# A helical minibinder on the surface of ErfK/SrfK

The binder covers a surface of β-strands and adjoining loops on protein ErfK/SrfK from the Bacillus cereus group. An exposed tryptophan, valine and leucine lie there among charged side chains, and the 65-residue minibinder lays two helices across them.

Target sequence: MSWNGRKIEKEQIGVLTLVDRADIYWQEPNGQLTKVKTVLPNERYPVYSKRKDGIYYIGNNSYIIDETGEKVRYEQIPSSILSNIYKRKYNVP

Starting binder: SRLRELRRERRELSREWDRAQAAIHSGGGRPPSAEEYARQREKLREYERRSRELADAYTAARAAQ

The predicted pose of the binder on its target:
């Protein structure tokens, strides 16, 4: 972790909105993904990282997986907004 | 109403899970013992069952509207 600009923390990069039922998977210490929650249409979840095969990290060692792209809608937070949030967070007088 | 009650129960269950997850990840870097992990897996299975049951009840109640 660096004092000179970037703090690596849980940073949200997007929002996931459910358009159909889906599942949350929890990654066990051995790396296995185990279903832990059923999520419903119109529920929203923060995304902290996004993989290209429809796997979304939503924090707390948990993922939503939508390989077909039919269950979720992903919205990336605009860079300008992320920059503004980051500036406020680290620009303490 | 039935839908409002189910939404509340889902929110309460989600908060319960979030607190449990935070406790697991708040440790000083030591992995849980085999016994601690087994207890966490039991809670994980129960949480999944409760979540699925509430989701099914909500889906059914909404379809009946």
């Amino acid at each position: 972790m660096s004092w000179n600009g970037r703090k690596i923390e849980k940073e949200q990069i997007g929002v996931l909105t459910l358009v159909d039922r889906a599942d949350i998977y929890w990654q066990e210490p051995n790396g296995q993904l185990t279903k832990v929650k059923t999520v419903l249409p119109n529920e929203r979840y923060p995304v902290y990282s996004k993989r290209k095969d429809g796997i979304y990290y939503i924090g707390n060692n948990s993922y939503i997986i939508d390989e077909t792209g039919e269950k979720v809608r992903y919205e990336q937070i605009p860079s300008s907004i992320l920059s503004n949030i980051y500036k406020r967070k680290y620009n303490v007088p | 109403s039935r839908l409002r009650e189910l939404r509340r129960e889902r929110r309460e269950l989600s908060r319960e899970w979030d607190r449990a997850q935070a406790a697991i990840h708040s440790g000083g870097g030591r992995p849980p013992s085999a016994e601690e992990y087994a207890r966490q897996r039991e809670k994980l299975r129960e949480y999944e069952r409760r979540s699925r049951e509430l989701a099914d009840a909500y889906t059914a109640a909404r379809a009946a509207q």

Nothing here comes from an experiment: every structure and every effect on binding is computed. Each variant is made from, and compared with, the best design so far, called the incumbent. All changes are to the binder.

## 1. p.Tyr47Ser

Tyr47, in helix 2, rests against the target's Val36 and Lys37. What p.Tyr47Ser produces is weaker predicted binding, and the starting design stays. The variant has no reliable modelled placement; in this setting, serine may be too small to replace the ring.

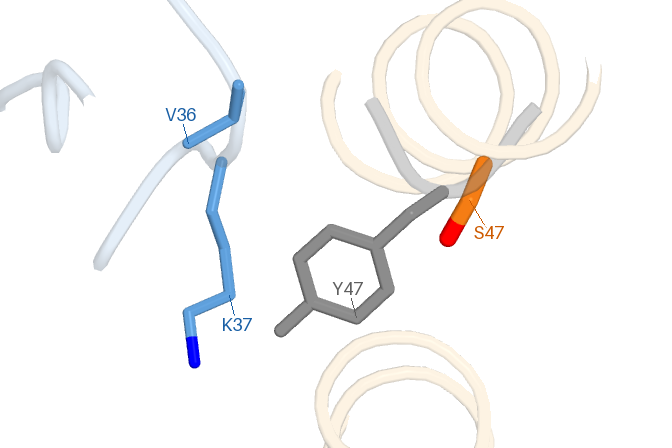
The p.Tyr47Ser change, with the old side chain gray, the new one orange, and target Val36 and Lys37 blue. Dashes in these pictures mark polar contacts in a single prediction; some don't hold up in repeat predictions, and the text doesn't count them.

## 2. p.Arg10Gln/p.Ala55Gln

Arg10, in helix 1, forms a salt bridge with target Glu43, hydrogen-bonds to the Thr38 backbone and touches Leu40. Ala55, in helix 2, meets target Thr38 and Leu40. This variant loses predicted affinity and is dropped. Its docking is uncertain, and either the lost charge pair or crowding at position 55 could be responsible.

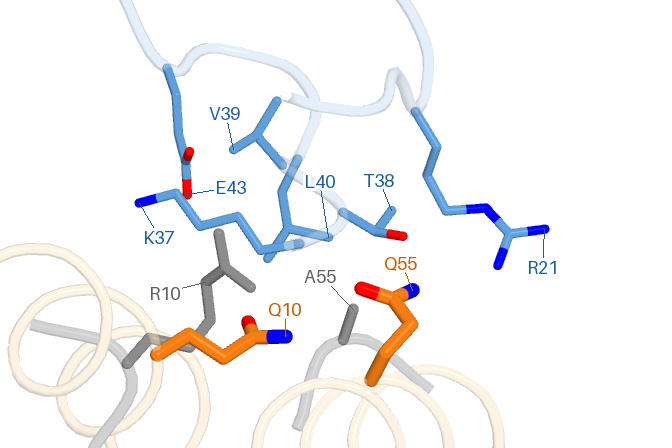
The p.Arg10Gln/p.Ala55Gln changes near target Thr38, Leu40 and Glu43.

## 3. p.Tyr37Lys/p.Tyr58Leu

In helix 2, Tyr37 hydrogen-bonds to target Glu28 and lies against it and Pro29, while Tyr58 covers target Leu40. The changes are thought to leave the binder less able to bind, so neither is kept. No dependable complex emerges to show which ring is missed more.

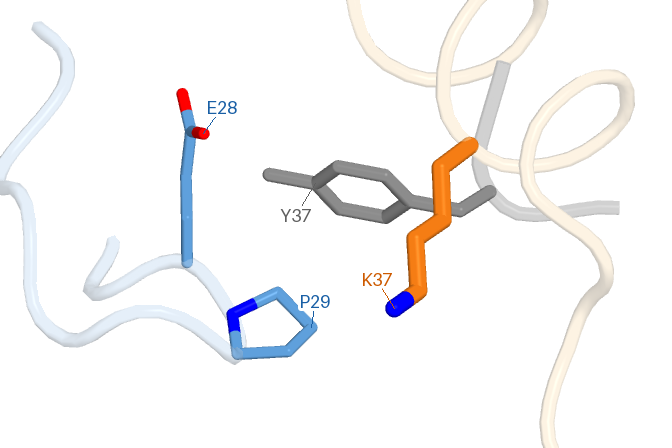
The p.Tyr37Lys change beside target Glu28 and Pro29.

## 4. p.Ser14Tyr/p.Glu48Ser

Ser14, in helix 1, hydrogen-bonds to target Lys37. Glu48, in helix 2, contacts target Lys35 and Val36 and pairs with the lysine's charge. This combination counts as a predicted loss for binding, and the incumbent stands. The binder's position is unresolved; extra bulk at 14 and shorter reach at 48 are both plausible causes.

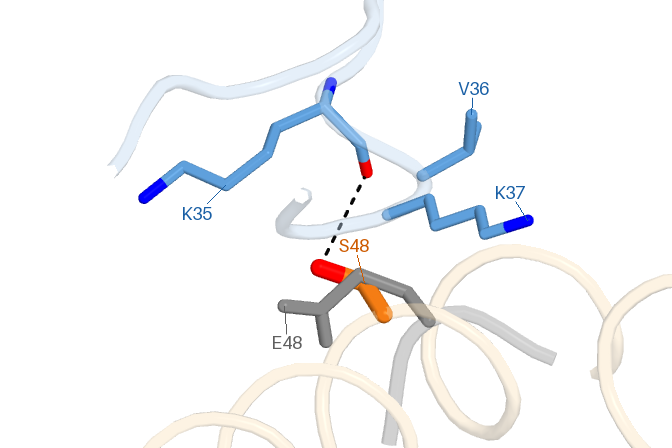
The p.Glu48Ser change with target Lys35, Val36 and Lys37.

## 5. p.Gln21Leu/p.Leu44Met

Gln21, in helix 1, lies on target Trp26 and hydrogen-bonds to it, to Ser62 and to the Asn60 backbone. Leu44, in helix 2, touches target Trp26, Thr34 and Val36. The variant is predicted to bind more tightly and becomes the incumbent.

Leu21 now sits against target Trp26 and Asn60, and Met44 against target Trp26 and Val36. Binder Tyr37 gains a hydrogen bond to target Asn30. Nonpolar cover for the tryptophan may be worth more than exposed hydrogen bonds, for which water competes, although neither change can be credited alone.

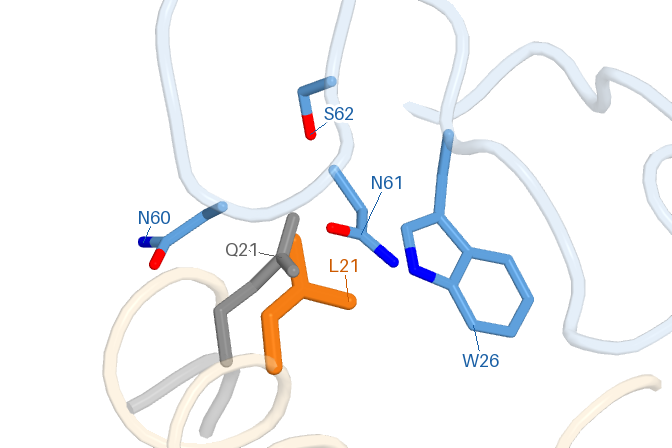
The p.Gln21Leu change among target Trp26, Asn60, Asn61 and Ser62.

## 6. p.Met44Gln/p.Ala55Glu

Met44 contacts target Trp26 and Val36, and Ala55 contacts target Thr38 and Leu40. The pair is notable for greatly impairing predicted binding, and is discarded. No trustworthy arrangement is found. Both changes bring polar groups to largely nonpolar contacts, where shedding water is probably costly.

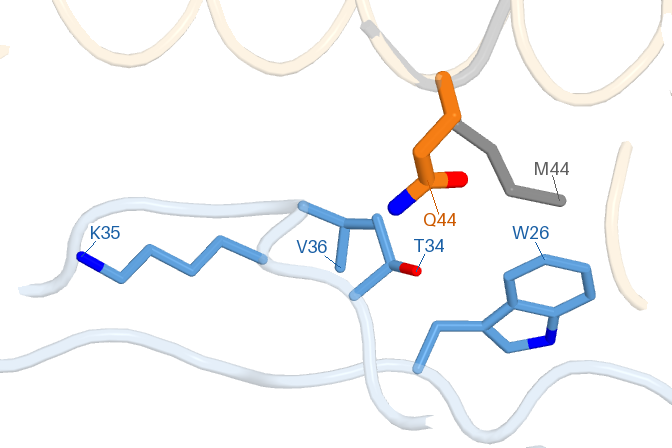
The p.Met44Gln change, laid onto the earlier design's pose, near target Trp26 and Val36.

## 7. p.Ser14Gln/p.His25Tyr

Along helix 1, Ser14 hydrogen-bonds to target Lys37, and His25 both touches and hydrogen-bonds to target Asn61. The result of these changes is weaker computed binding, so the incumbent remains.

Gln14 keeps the bond to target Lys37 and leans on it, while Tyr25 bonds to target Trp26, Asn61 and the Gln27 backbone. However, binder Arg10 now lies near the like-charged target Lys37, and binder Tyr37 loses target Asn30. These costs may offset the added bonds.

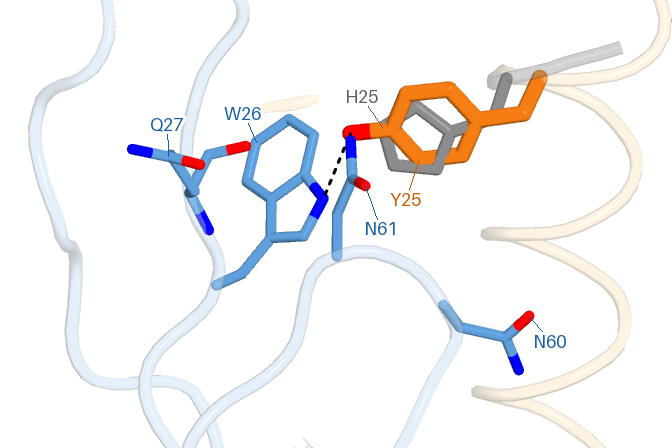
The p.His25Tyr change with target Trp26, Gln27 and Asn61.

## 8. p.His25Tyr/p.Tyr47Ser

His25 engages target Asn61, and Tyr47 lies over target Val36 and Lys37. The variant roughly keeps its predicted affinity and does not displace the incumbent.

Tyr25 hydrogen-bonds to target Trp26 and touches Asn61, whereas Ser47 only grazes target Val36. Binder Tyr37 trades its bond to target Asn30 for contact with Trp26. Since p.Tyr47Ser alone hurts the starting design, Tyr25 or the changes inherited from variant 5 may compensate.

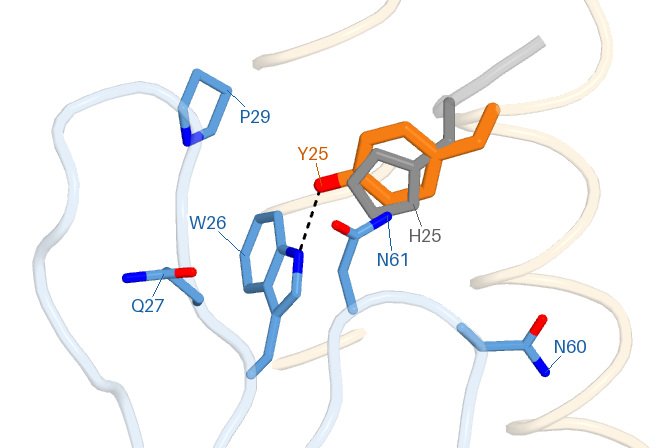
The p.His25Tyr change beside target Trp26, Pro29 and Asn61.

## 9. p.His25Glu/p.Tyr47Glu

Glutamate replaces both His25, at target Asn61, and Tyr47, at target Val36 and Lys37. This is expected to leave the binder less able to bind, and is not adopted.

Glu25 merely brushes target Asn60 and Asn61, and Glu47 finds no lasting partner. Binder Trp17 picks up target Lys37, but binder Tyr37 loses target Asn30. The acids seem to surrender packing without earning a salt bridge.

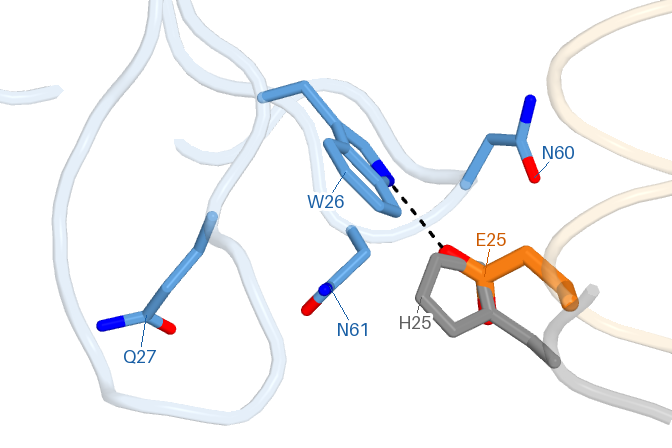
The p.His25Glu change near target Trp26, Asn60 and Asn61.

## 10. p.Arg10Lys

Arg10 reaches the target's Thr38 backbone, Leu40 and Glu43. Lysine rates as a setback for modelled binding, and arginine stays.

Lys10 retains target Leu40 and the Glu43 salt bridge but loses the backbone bond. Elsewhere, binder Arg7, Glu48 and Thr59 gain polar contacts, while Ser14, His25 and Tyr37 lose hydrogen bonds. Preserving charge is apparently insufficient; the broad, flat end of arginine may fit better.

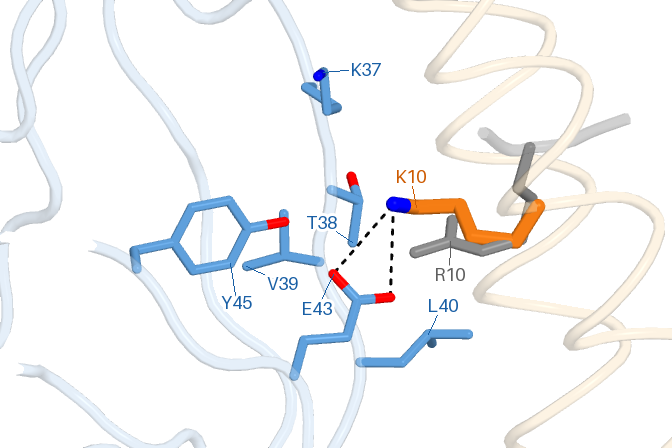
The p.Arg10Lys change with target Thr38, Leu40 and Glu43.

## 11. p.Tyr37Phe/p.Arg41Tyr

Tyr37 hydrogen-bonds to target Glu28 and Asn30, and Arg41, a turn along helix 2, forms a salt bridge with the same glutamate. The variant is predicted to bind far more loosely than the incumbent and is rejected. It cannot be placed with confidence. Removing the hydroxyl and the positive charge together probably deprives target Glu28 of its partners.

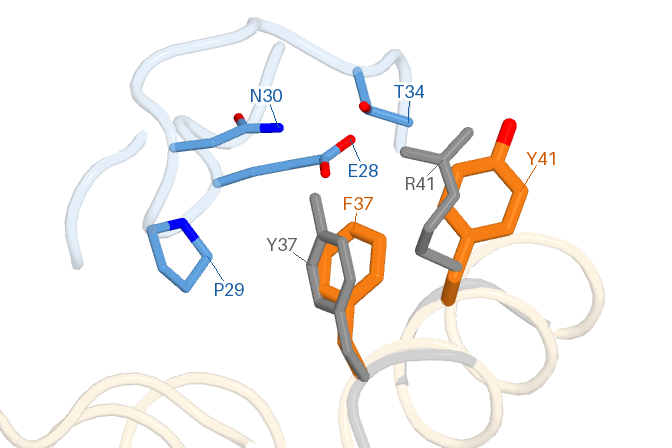
The p.Tyr37Phe/p.Arg41Tyr changes, overlaid on the earlier design's pose, near target Glu28 and Asn30.

## 12. p.Glu48Phe/p.Ser51Glu

In helix 2, Glu48 lies along target Lys35 and Val36, and Ser51 hydrogen-bonds to the target's Thr38 backbone. These changes stand out for sharply reducing predicted binding, and neither is retained. Without a settled complex the cause is unclear, though a rigid ring at 48 or a partly buried charge at 51 could fit poorly.

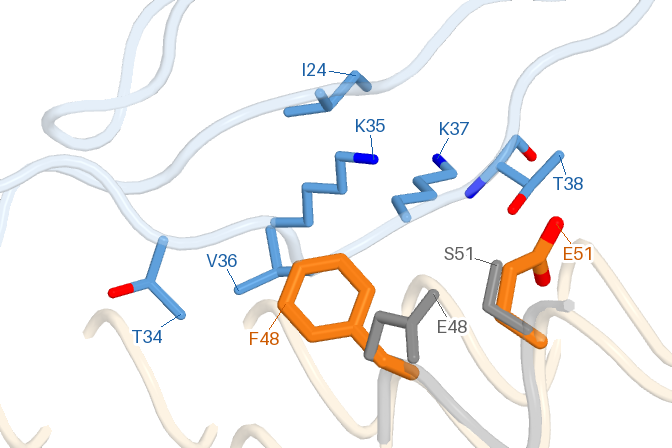
The p.Glu48Phe/p.Ser51Glu changes, laid onto the earlier design's pose, along target Lys35 to Thr38.

## 13. p.Ala55Pro

Ala55 nestles against target Thr38 and Leu40. What proline produces is much weaker predicted binding, so alanine remains. The model offers no convincing bound position. Proline lacks the amide hydrogen that a helix uses, and probably distorts helix 2.

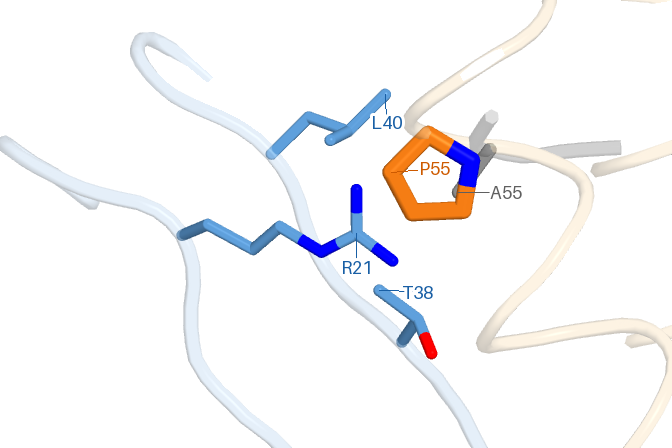
The p.Ala55Pro change, overlaid on the earlier design's pose, with target Arg21, Thr38 and Leu40.

## 14. p.Arg41Asn/p.Glu48Leu

Arg41 pairs with target Glu28, and Glu48 touches target Lys35 and Val36. The variant loses a great deal of computed affinity and is set aside. Its binding geometry is undetermined. As in variant 11, the lost Arg41 salt bridge is a suspect, but neither variant isolates it.

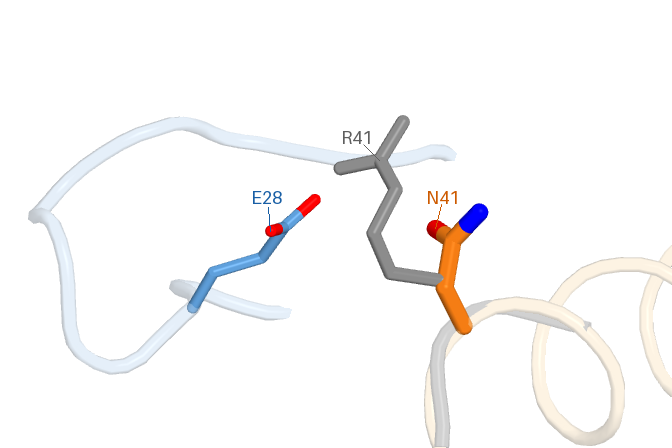
The p.Arg41Asn change, laid onto the earlier design's pose, opposite target Glu28.

## 15. p.His25Phe/p.Glu48Met

His25 hydrogen-bonds to target Asn61, while Glu48 rests on target Lys35 and Val36. The changes are thought to make the binder less able to bind, and the incumbent holds.

Phe25 shifts to target Trp26 and Pro29, and Met48 spans target Lys35 to Lys37. The hydrogen bonds to target Asn61 and Asn30 disappear. The new packing may not repay those losses and the removal of an acid near the target's lysines.

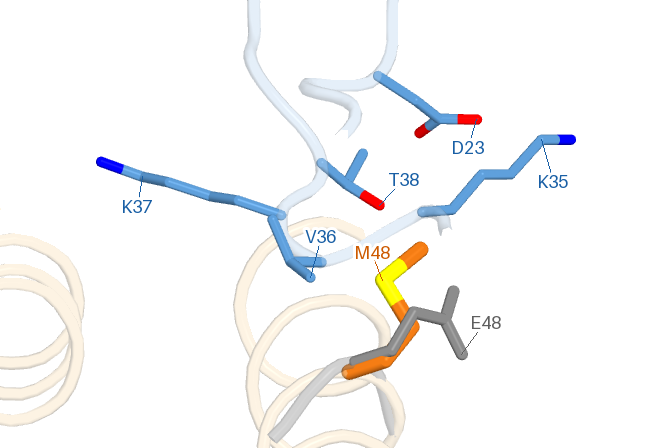
The p.Glu48Met change beside target Lys35, Val36 and Lys37.

## 16. p.Arg10Phe

Arg10 bonds to the target's Thr38 backbone, touches Leu40 and pairs with Glu43. Phenylalanine counts as a large win for predicted binding and is carried forward.

Phe10 settles against target Lys37, Val39, Leu40 and Glu43. Binder Arg7 and Arg11 now form salt bridges with target Glu43, and Arg7 bonds to the target's Pro41 backbone. Contacts with target Asn30, Asn60 and Asn61 are lost. The site appears to favor a broad nonpolar ring, with neighboring arginines satisfying the charge.

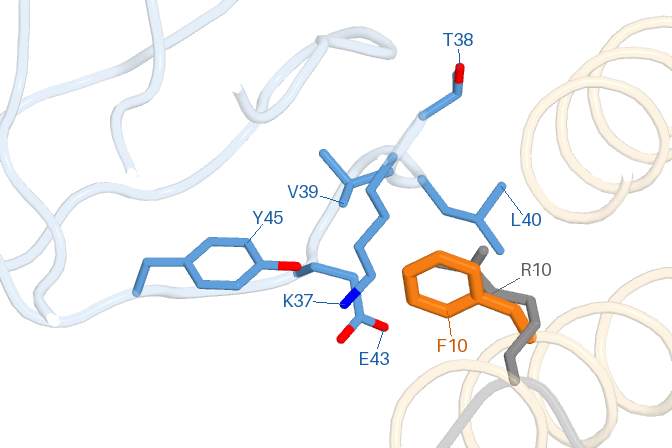
The p.Arg10Phe change among target Lys37, Val39, Leu40 and Glu43.

## 17. p.Ser51Phe/p.Thr59Asp

Ser51 touches target Lys37 and bonds to the Thr38 backbone. Thr59, late in helix 2, hydrogen-bonds to target Arg21. The variant is modelled as binding more tightly than the incumbent and replaces it.

Phe51 lies against target Lys37 and Thr38, and Asp59 forms a salt bridge with target Arg21. Broader packing, the new charge pair or both could explain the gain.

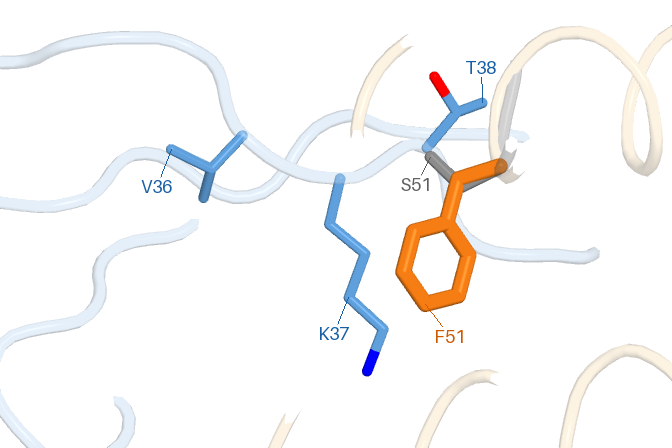
The p.Ser51Phe change with target Val36, Lys37 and Thr38.

## 18. p.Asp59Leu

Asp59 pairs with target Arg21. This single change is instructive because it severely impairs predicted binding, and aspartate stays. No reliable complex is obtained. Leucine offers neither aspartate's charge nor threonine's hydrogen bond, suggesting that the target arginine needs a polar partner here.

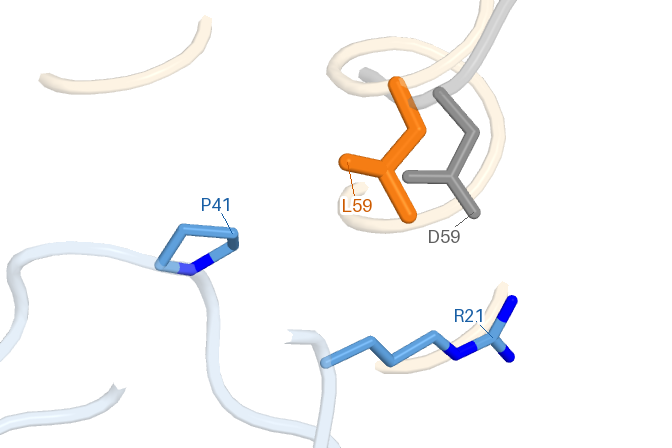
The p.Asp59Leu change near target Arg21 and Pro41.

## 19. p.Arg7Asn/p.Tyr58Trp

Arg7, in helix 1, engages target Glu43 and the Pro41 backbone, while Tyr58 covers target Leu40 and Pro41. The pair produces far weaker predicted binding and is not kept. With the binder's placement in doubt, asparagine's short, uncharged side chain and tryptophan's bulk both remain possible causes.

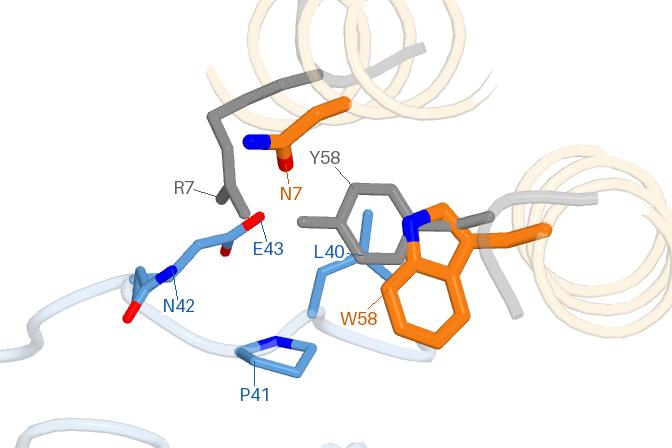
The p.Arg7Asn/p.Tyr58Trp changes, overlaid on the earlier design's pose, along target Leu40 to Glu43.

## What the target asks of a binder

The best design is variant 17, carrying p.Arg10Phe/p.Gln21Leu/p.Leu44Met/p.Ser51Phe/p.Thr59Asp. Its interface is confidently modelled, and it is predicted to bind far better than the starting design.

Final binder: SRLRELRREFRELSREWDRALAAIHSGGGRPPSAEEYARQREKMREYERRFRELADAYDAARAAQ

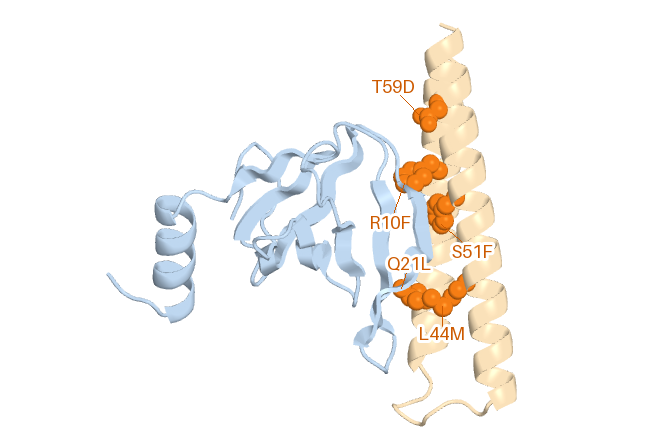
The final complex, with the target pale blue, the binder pale orange, and side chains that differ from the start as orange spheres.

The predictions favor nonpolar side chains over the target's strands. The clearest case is binder Phe10, against target Val39 and Leu40. Binder Leu21 and Met44, supported only as a pair, cover target Trp26. Binder Trp17, Phe51 and Tyr58 extend the packing along target Val36 to Pro41, though their individual contributions are untested.

Around this core, the predictions favor complementary charges: binder Asp56 and Asp59 for target Arg21, binder Arg7 and Arg11 for target Glu43, and binder Arg41, assisted by the Tyr37 hydroxyl, for target Glu28. They also favor keeping binder Ala55 and Glu48, although the latter is only ever changed alongside another residue.

They argue most directly against lysine at binder position 10, proline at 55 and leucine at 59, and also against making 44 and 55 polar together. Extra hydrogen bonds at the rim do not by themselves ensure better predicted binding.